# Design review: a 65-residue minibinder against a lactoylglutathione lyase family protein from Chromobacteriaceae

The target is a protein from the family "lactoylglutathione lyase and related lyases", from Chromobacteriaceae, and the sequence used may be one domain of it.

Target sequence: MQYHSGRLLDHVHLQVRDLAASKRFYRAVLQVLGRELTAEGPDYFWADELFVSTTTGQHSHVHLAFQTGDPDLPRRFQQAGLAAGGQAAGQDDSGPRLKSATLLRDPDGNYIEAVFHSGQHTASACLMDSPAPFSVCE

Starting binder sequence: DSNYIYRIITIPNPDDDTYTVIVQVFDEDDDEFVDIVTIKARGDAVILIYFDPDDNTIYIEAYPQ

Folding the sequences together gives this model.
């Protein structure tokens, strides 16, 4: 990833059952990160690197973390999501720190958070003995 | 809470130095694998995918090579 403007992902495609609810949610939380919807139609929307389409069958159930270099944005991200139909999911203080205190569930049940990174990888040296594959060090 | 059967397909695209990862789940009602997440990544990205068996959450992390 380039330092500030580069990104590793061209896009991530999610499939959701309630597109209108998801659009309302993602518009609100991504605006906190300075991002806007870039396209939308009756069965999809784009928000830069995020592509979301509707499905009547199986839907996504993922954990996505949006990175930010601003330590104030994770809380603002959560507050915007709560106001836009998300639910708080982060209060996990038991055992390893698998989820941040500001973690949200989107309207489809995905786990969504904004994570502050100071641009260093030293946090990856946290001793995590959880079987969960995703680790977030504060 | 149910156990899911997943399939992961990786499709390289040398023309633009990217690759696509498709995560599929087996849909028992339709007796077929269906796409649930698709990621298009730079060729120098490492994509790590983990599955939490307790709630079937798919964790996706991207790192530079």
């Amino acid at each position: 990833m380039q330092y500030h403007s580069g990104r590793l992902l061209d896009h991530v495609h999610l499939q959701v059952r309630d597109l209108a609810a998801s659009k309302r949610f993602y518009r609100a939380v991504l605006q906190v990160l300075g991002r806007e919807l870039t396209a939308e139609g009756p069965d999809y929307f784009w928000a830069d690197e995020l592509f979301v389409s509707t499905t009547t069958g199986q839907h996504s159930h993922v954990h996505l973390a949006f990175q930010t270099g601003d330590p104030d944005l994770p809380r603002r991200f959560q507050q915007a999501g709560l106001a836009a139909g998300g639910q708080a999911a982060g209060q996990d203080d038991s055992g390893p720190r698998l989820k941040s205190a500001t973690l949200l569930r989107d309207p489809d049940g995905n786990y969504i958070e904004a994570v502050f990174h100071s641009g260093q990888h030293t946090a990856s040296a946290c001793l995590m003995d959880s079987p969960a594959p995703f680790s977030v060090c504060e | 809470d149910s156990n899911y059967i997943y399939r992961i397909i990786t499709i390289p695209n040398p023309d633009d130095d990217t690759y696509t990862v498709i995560v599929q789940v087996f849909d028992e009602d339709d007796d077929e694998f269906v796409d649930i997440v698709t990621i298009k990544a730079r060729g120098d990205a490492v994509i790590l995918i983990y599955f939490d068996p307790d709630d079937n959450t798919i964790y996706i992390e991207a790192y530079p090579q």

Everything below, structures and outcomes alike, was computed by a structural model; the effects are plausible predictions, and none has been measured.

## Trial 1: isoleucine in place of Ala62

The first substitution put isoleucine in place of the binder's Ala62, on strand 5. It is predicted to be neutral, so the starting design stayed as the running best. Ala62 had rested against the target's Leu8 and Leu9. The larger Ile62 kept Leu8 but exchanged Leu9 for Phe134, and the pose shifted. One greasy contact was traded for another, which may be why little changed.

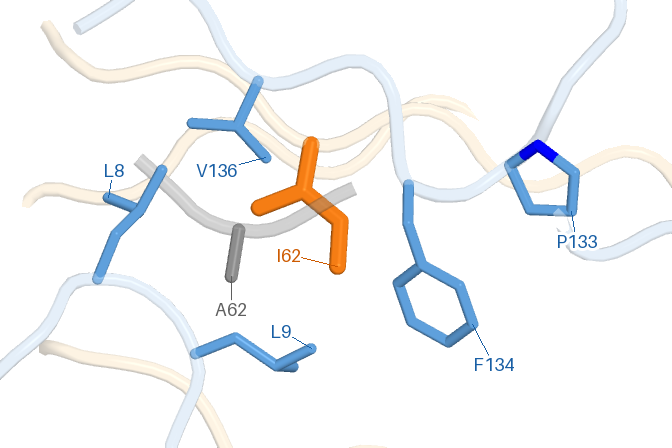
Isoleucine (orange) in place of the binder's Ala62 (gray), with target residues Leu8, Leu9 and Phe134 among those in blue. Here and below, any dashes link polar atoms that lie close in one sampled model; the text counts only contacts that most of the models share.

## Trial 2: glutamate in place of Leu48

Glutamate replaced Leu48 on strand 4 of the binder. The predicted effect is positive, and Glu48 was carried forward into the running best. Neither side chain held a lasting contact with the target, though the pose shifted. The contacts therefore do not explain the gain. If the position faces water, a charged side chain would be more at home there than leucine.

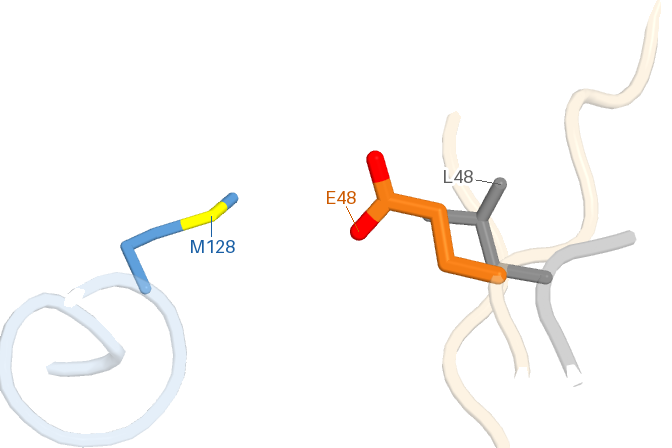
Glutamate in place of the binder's Leu48, with the target's Met128.

## Trial 3: valine in place of Ile47

Next, valine took the place of Ile47, also on strand 4. This is computed to be neutral, and Ile47 was kept. Both side chains only grazed the target's Leu9. Valine is just slightly smaller and equally nonpolar, so a small effect is unsurprising at so light a contact.

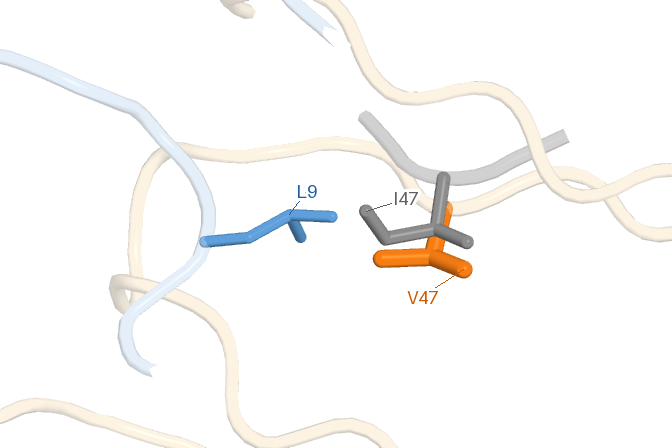
Valine in place of the binder's Ile47, with the target's Leu9.

## Trial 4: phenylalanine in place of Ile60, with aspartate in place of Glu61

Two neighbors on strand 5 changed together: phenylalanine replaced Ile60 and aspartate replaced Glu61. The pair gave a predicted gain, and both joined the running best. Ile60 had made only light contact with the target's Val62 and His63, whereas Phe60 settled firmly against Val12 and Leu64. Asp61 stayed at the fringe, near Ala125 and Leu127, where Glu61 had touched Leu127 alone. The larger aromatic surface probably suits the nonpolar pair, but this trial cannot divide the credit.

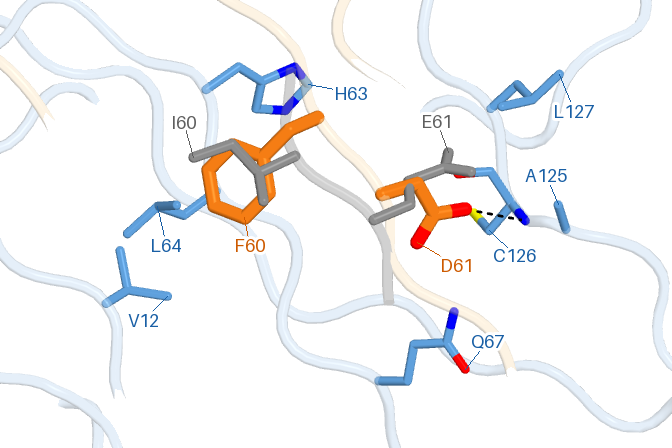
Phenylalanine in place of the binder's Ile60 and aspartate in place of Glu61, with target residues including Val12, Leu64, Ala125 and Leu127.

## Trial 5: threonine in place of Val37

Threonine was substituted for Val37, on strand 3. A large loss is predicted, and Val37 was retained. It had been nestled against the target's Val62. With Thr37 the model no longer placed the binder reliably, so the new contacts cannot be read. Threonine is close to valine in size but carries a polar hydroxyl, which is likely a poor match for a nonpolar neighbor.

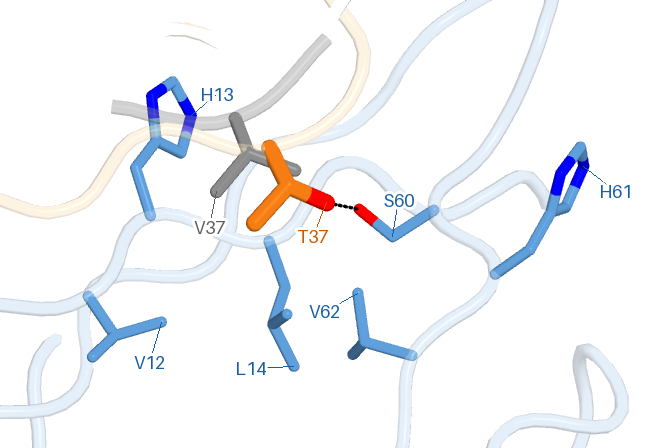
Threonine in place of the binder's Val37, with target residues including Leu14 and Val62.

## Trial 6: isoleucine in place of Phe51

Isoleucine replaced Phe51 on strand 4. The substitution is predicted to be beneficial, and Ile51 entered the running best. Phe51 had made only passing contact with the target's Phe134, and Ile51 made no lasting contact at all. The pose shifted: binder Val37 now met the target's Leu14, while Tyr4 and Tyr6 both lost their contacts with His61. This mixed exchange does not clearly account for the gain.

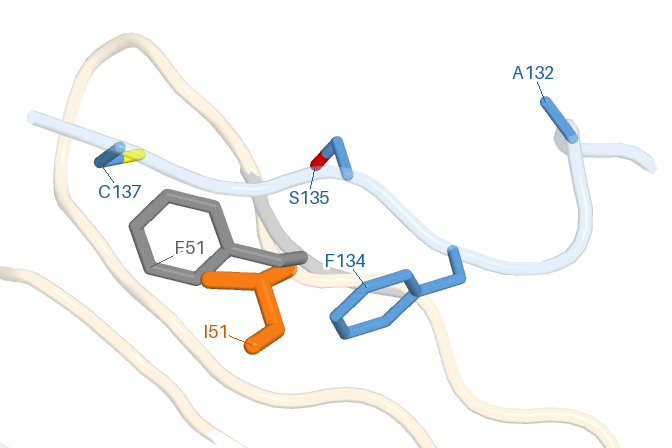
Isoleucine in place of the binder's Phe51, with target residues including Phe134 and Cys137.

## Trial 7: phenylalanine in place of Ala45, with phenylalanine in place of Tyr50

Phenylalanine was placed at two strand 4 positions at once, replacing Ala45 and Tyr50. Together they are computed to be strongly unfavorable, and neither was kept. In the running best, Ala45 sat against the target's Leu8 and Tyr50 against Pro96. The double variant had no dependable pose, so its contacts say nothing. The added bulk at position 45 is one possible cause, but the trial does not separate it from the lost hydroxyl at position 50.

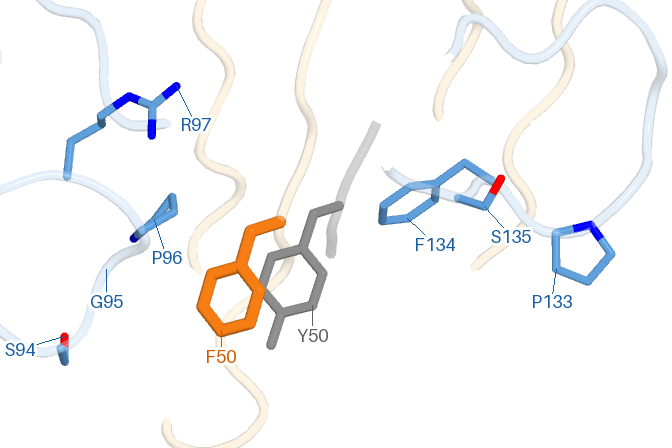
Phenylalanine in place of the binder's Tyr50, with target residues including Pro96 and Arg97.

## Trial 8: asparagine in place of Asp35, with phenylalanine in place of Ile47

Here asparagine replaced Asp35 on strand 3 while phenylalanine replaced Ile47 on strand 4. The predicted effect of the pair is strongly negative, and both were dropped. The backbone of Asp35 had hydrogen-bonded to the target's Gln15; Asn35 merely brushed that residue. Phe47 gained a firmer contact with Leu9, but the pose shifted and Ala62 lost its hold on Leu8. A lost hydrogen bond may have contributed, though blame cannot be assigned to either substitution.

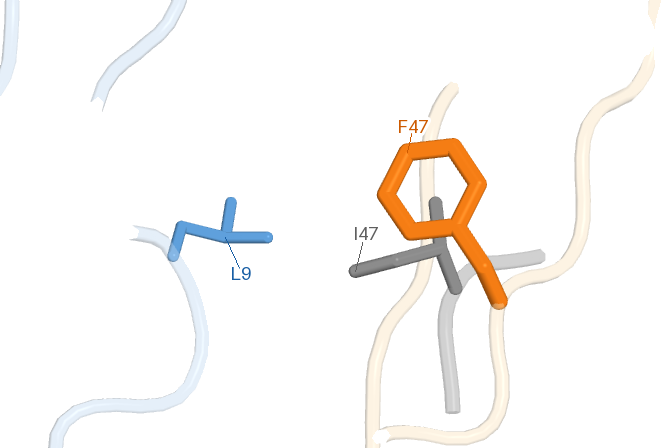
Phenylalanine in place of the binder's Ile47, with the target's Leu9.

## Trial 9: leucine in place of Asp61

Leucine took the place of Asp61, one of the residues brought in by the fourth trial. A large loss is predicted, and Asp61 stayed. The aspartate had lightly touched the target's Ala125; Leu61 lightly touched Phe134 instead. As the pose shifted, binder Thr57 gained a hydrogen bond to His61, but Val37 lost Leu14. Giving up a negative charge for a greasy side chain is a plausible cause, though the local contacts are too slight to settle it.

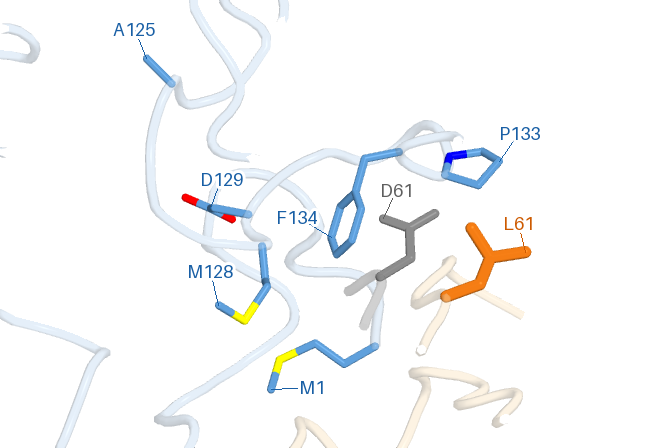
Leucine in place of the binder's Asp61, with target residues including Ala125 and Phe134.

## Trial 10: tyrosine in place of Ile51, with glutamate in place of Asp61

This trial combined tyrosine for Ile51 with glutamate for Asp61. The combination gave a predicted loss, so the running best was unchanged. Tyr51, like Ile51, had no lasting contact with the target. Glu61 reached lightly toward Cys126, Met128 and Asp129, and Val37 again lost Leu14 as the pose moved. Bringing a second acid near the target's Asp129 could be unfavorable, but the two substitutions were not tested apart.

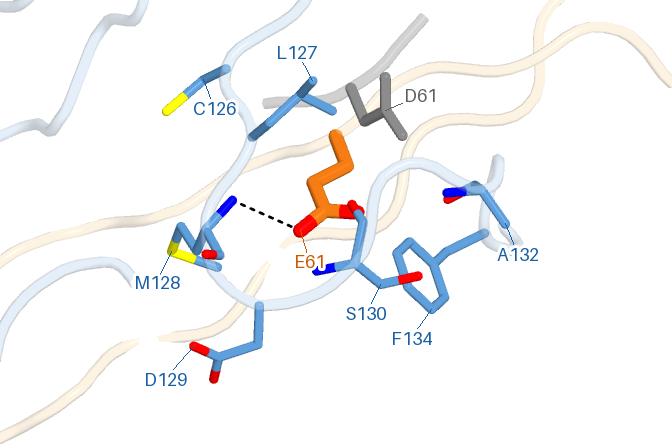
Glutamate in place of the binder's Asp61, with target residues including Cys126, Met128 and Asp129.

## Trial 11: asparagine in place of Ala41

Asparagine replaced Ala41 on strand 3. It is predicted to be deleterious, and the alanine was kept. Both residues lay lightly against the target's Leu8, Leu9 and Asp10. The shifted pose even gave binder Ile39, Arg42 and Ile47 new contacts with Leu9, so a count of contacts would have misled. A larger, polar side chain beside two leucines is a likely reason for the loss.

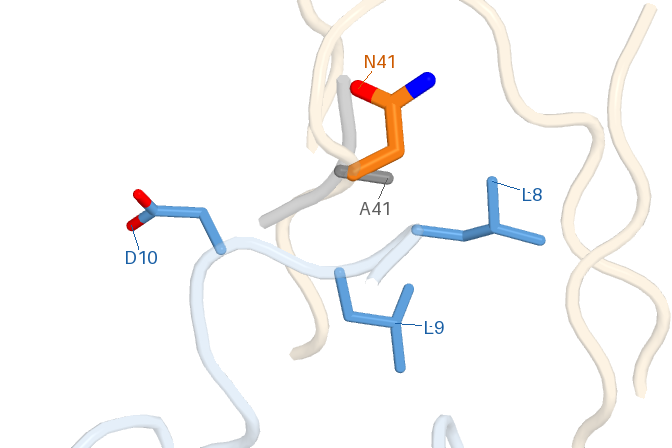
Asparagine in place of the binder's Ala41, with the target's Leu8, Leu9 and Asp10.

## Trial 12: serine in place of Gly43

Serine was tried in place of Gly43, in the loop between strands 3 and 4. The prediction is neutral, and glycine remained. Neither residue had a lasting contact with the target. The pose shifted and Thr57 gained a hydrogen bond to the target's His61, without a discernible benefit. A small residue away from the target would be expected to matter little.

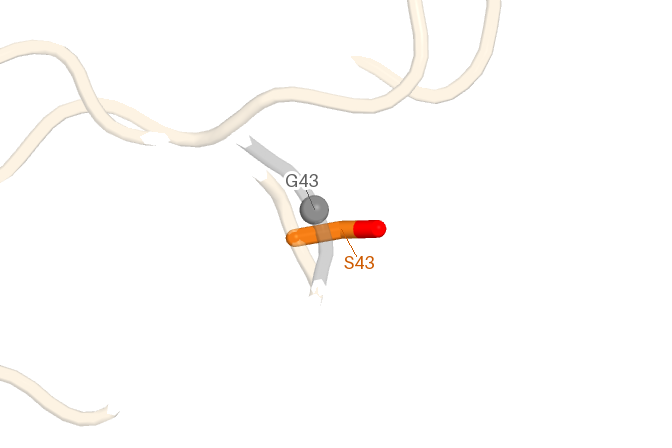
Serine in place of the binder's Gly43, with no target residue close enough to be drawn.

## Trial 13: lysine in place of Tyr4

Lysine replaced Tyr4, in a loop near the start of the binder. This brought a predicted gain, and Lys4 was carried forward. Tyr4 had only skimmed the target's Glu138, and Lys4 only skimmed Gln58. The larger changes came elsewhere: the Asp52 side chain hydrogen-bonded to the backbone of Gly95, while the Asp55 backbone and Thr57 each hydrogen-bonded to His61. Those added polar contacts may underlie the gain, but how Lys4 would bring them about is not evident.

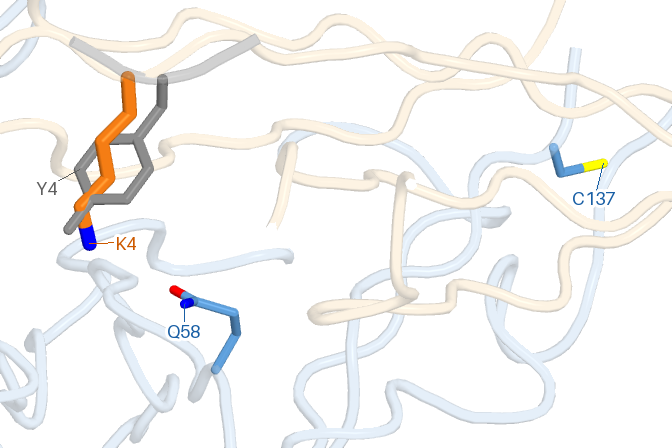
Lysine in place of the binder's Tyr4, with the target's Gln58 and Cys137.

## Trial 14: isoleucine in place of Phe60

Isoleucine, the starting residue, was put back in place of Phe60 while Asp61 stayed. A large loss is predicted, and Phe60 was retained. The phenylalanine had lain against the target's Val12 and Leu64; Ile60 grazed only His63. The hydrogen bonds from Asp52 to Gly95 and from the Asp55 backbone to His61 disappeared too, as did the close approach of Asp55 to the like-charged Asp92. The smaller side chain probably covers too little of the nonpolar surface. This isolates the value of Phe60 in the current design.

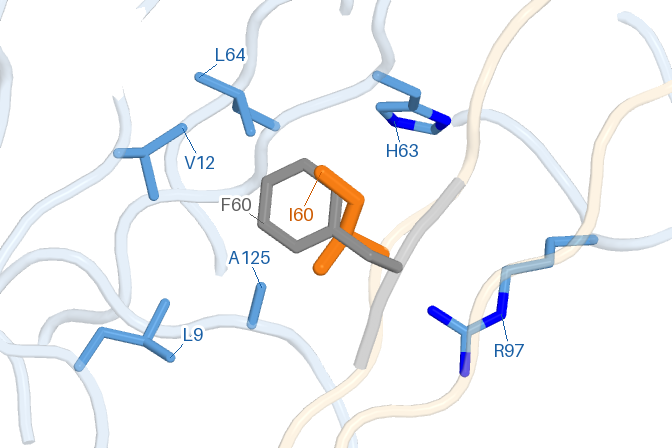
Isoleucine in place of the binder's Phe60, with target residues including Val12, His63 and Leu64.

## Trial 15: asparagine in place of Ile58

Asparagine was substituted for Ile58, on strand 5. The change is computed to be highly unfavorable, and Ile58 was kept. Its backbone paired with the backbones of the target's His61 and His63, and its side chain lay against Val62. The model gave Asn58 no trustworthy placement. A polar amide is likely unwelcome beside that valine.

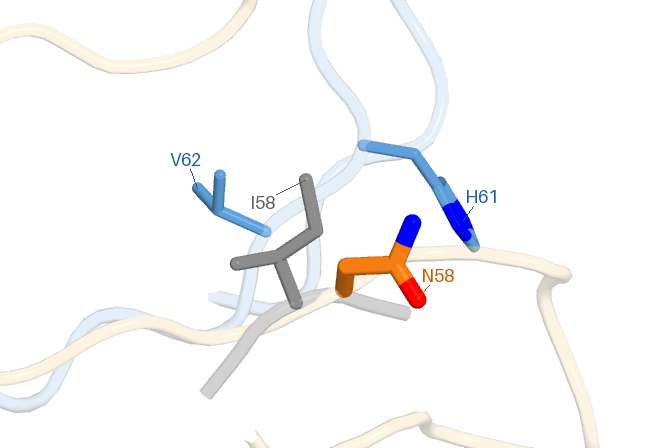
Asparagine in place of the binder's Ile58, laid onto the earlier design's pose, with the target's His61 and Val62.

## Trial 16: valine in place of Ile47, on the updated design

The valine substitution at Ile47 was repeated, now with Phe60, Asp61, Ile51 and Lys4 in place. Once more it is predicted to be neutral, and isoleucine stayed. Contact with the target's Leu9 was slight either way. Elsewhere, Ile39 gained Leu9 and Phe60 gained Phe134, while the Asp55 backbone lost its hydrogen bond to His61. These changes may roughly offset one another.

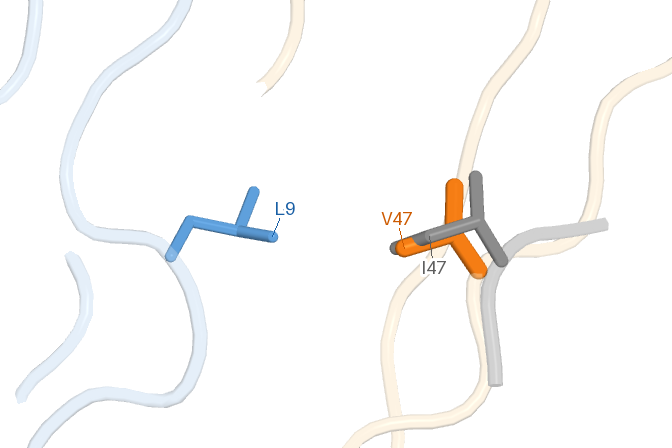
Valine in place of the binder's Ile47 in the updated design, with the target's Leu9.

## Trial 17: asparagine in place of Asp61

Asparagine replaced Asp61, keeping a similar size but removing the charge. A loss is predicted, and the aspartate remained. In the running best, Asp61 formed a salt bridge with the target's Arg97; Asn61 lay against Cys137 instead. The pose shifted, costing Asp52 its hydrogen bond to Gly95 and Tyr59 its contact with that same glycine, and moving Asp55 away from Asp92. Loss of the charge pairing is the likeliest explanation.

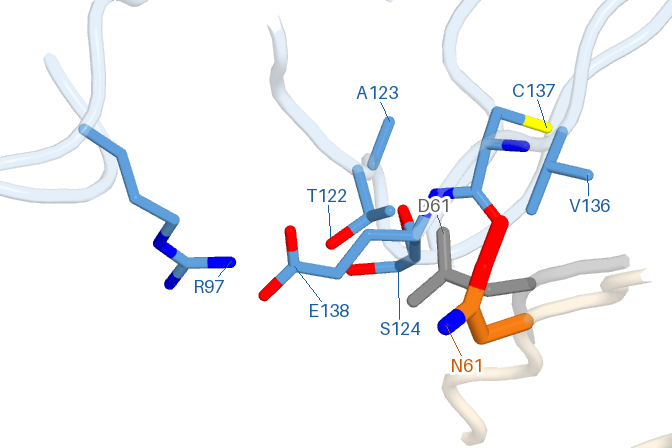
Asparagine in place of the binder's Asp61, with target residues including Arg97 and Cys137.

## Trial 18: leucine in place of Ala45

Leucine replaced Ala45 on strand 4, this time with no other change. The predicted loss is large, and alanine was kept. Ala45 rested on the target's Leu8, while the leucine variant could not be placed with confidence. Since leucine is also nonpolar, its extra size is the probable problem.

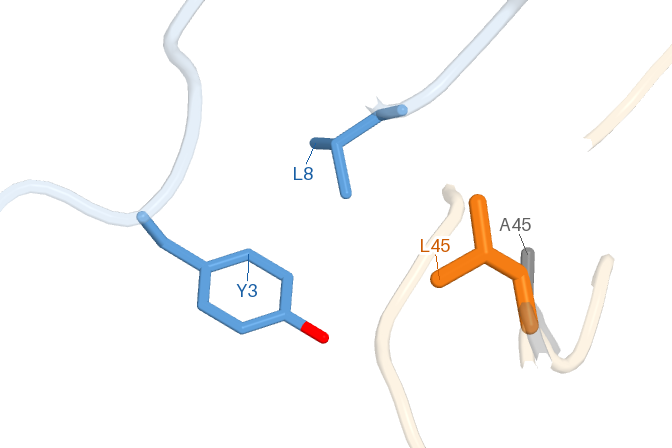
Leucine in place of the binder's Ala45, with the target's Tyr3 and Leu8.

## The overall best design

The best design is the running best from the thirteenth trial. It differs from the start by Lys4, Glu48, Ile51, Phe60 and Asp61, and it is predicted to be a large improvement, with a confidently modelled interface.

Final binder sequence: DSNKIYRIITIPNPDDDTYTVIVQVFDEDDDEFVDIVTIKARGDAVIEIYIDPDDNTIYFDAYPQ

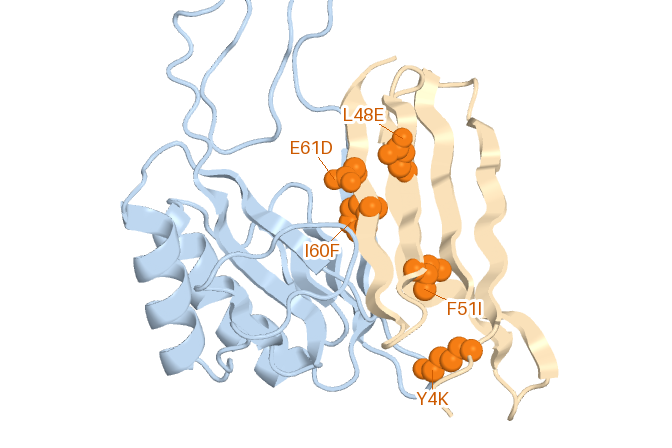
The whole final complex, with the target in pale blue, the binder in pale orange and the side chains that differ from the start as orange spheres.

## What this target wants from a binder

The predictions favor a nonpolar core on strands 3 and 5 of the binder. Val37, against the target's Leu14, and Ile58, against Val62, should stay nonpolar: threonine at the first and asparagine at the second each brought a large predicted loss. Position 60 wants a large aromatic side chain to cover Val12 and Leu64, and isoleucine fell well short.

Near the target's Leu8, the predictions favor small residues. Ala45 should stay small, since leucine alone was strongly unfavorable. Ala41 should not become asparagine. Position 62 is more forgiving and accepted isoleucine.

Position 61 calls for a negative charge facing Arg97. Aspartate outperformed both leucine and asparagine; glutamate was tried only alongside another change, so its merit is unresolved. Lysine at position 4 and glutamate at position 48 were each favored alone, though their own contacts do not show why. At position 51 isoleucine was preferred to phenylalanine, while tyrosine was never tested by itself.

Several other contacts look worth keeping, though no trial tested them singly: the backbone pairing of Thr38, Lys40 and Arg42 with the target's His13, Asp10, His11 and Leu8, and the hydrogen bonds of Asp52 to Gly95 and Thr57 to His61. Asp35 and Tyr50 changed only in paired trials, so caution there is sensible but unproven. What the predictions most clearly advise against is bulk at position 45, polar groups at positions 37 and 58, and loss of the charge at position 61.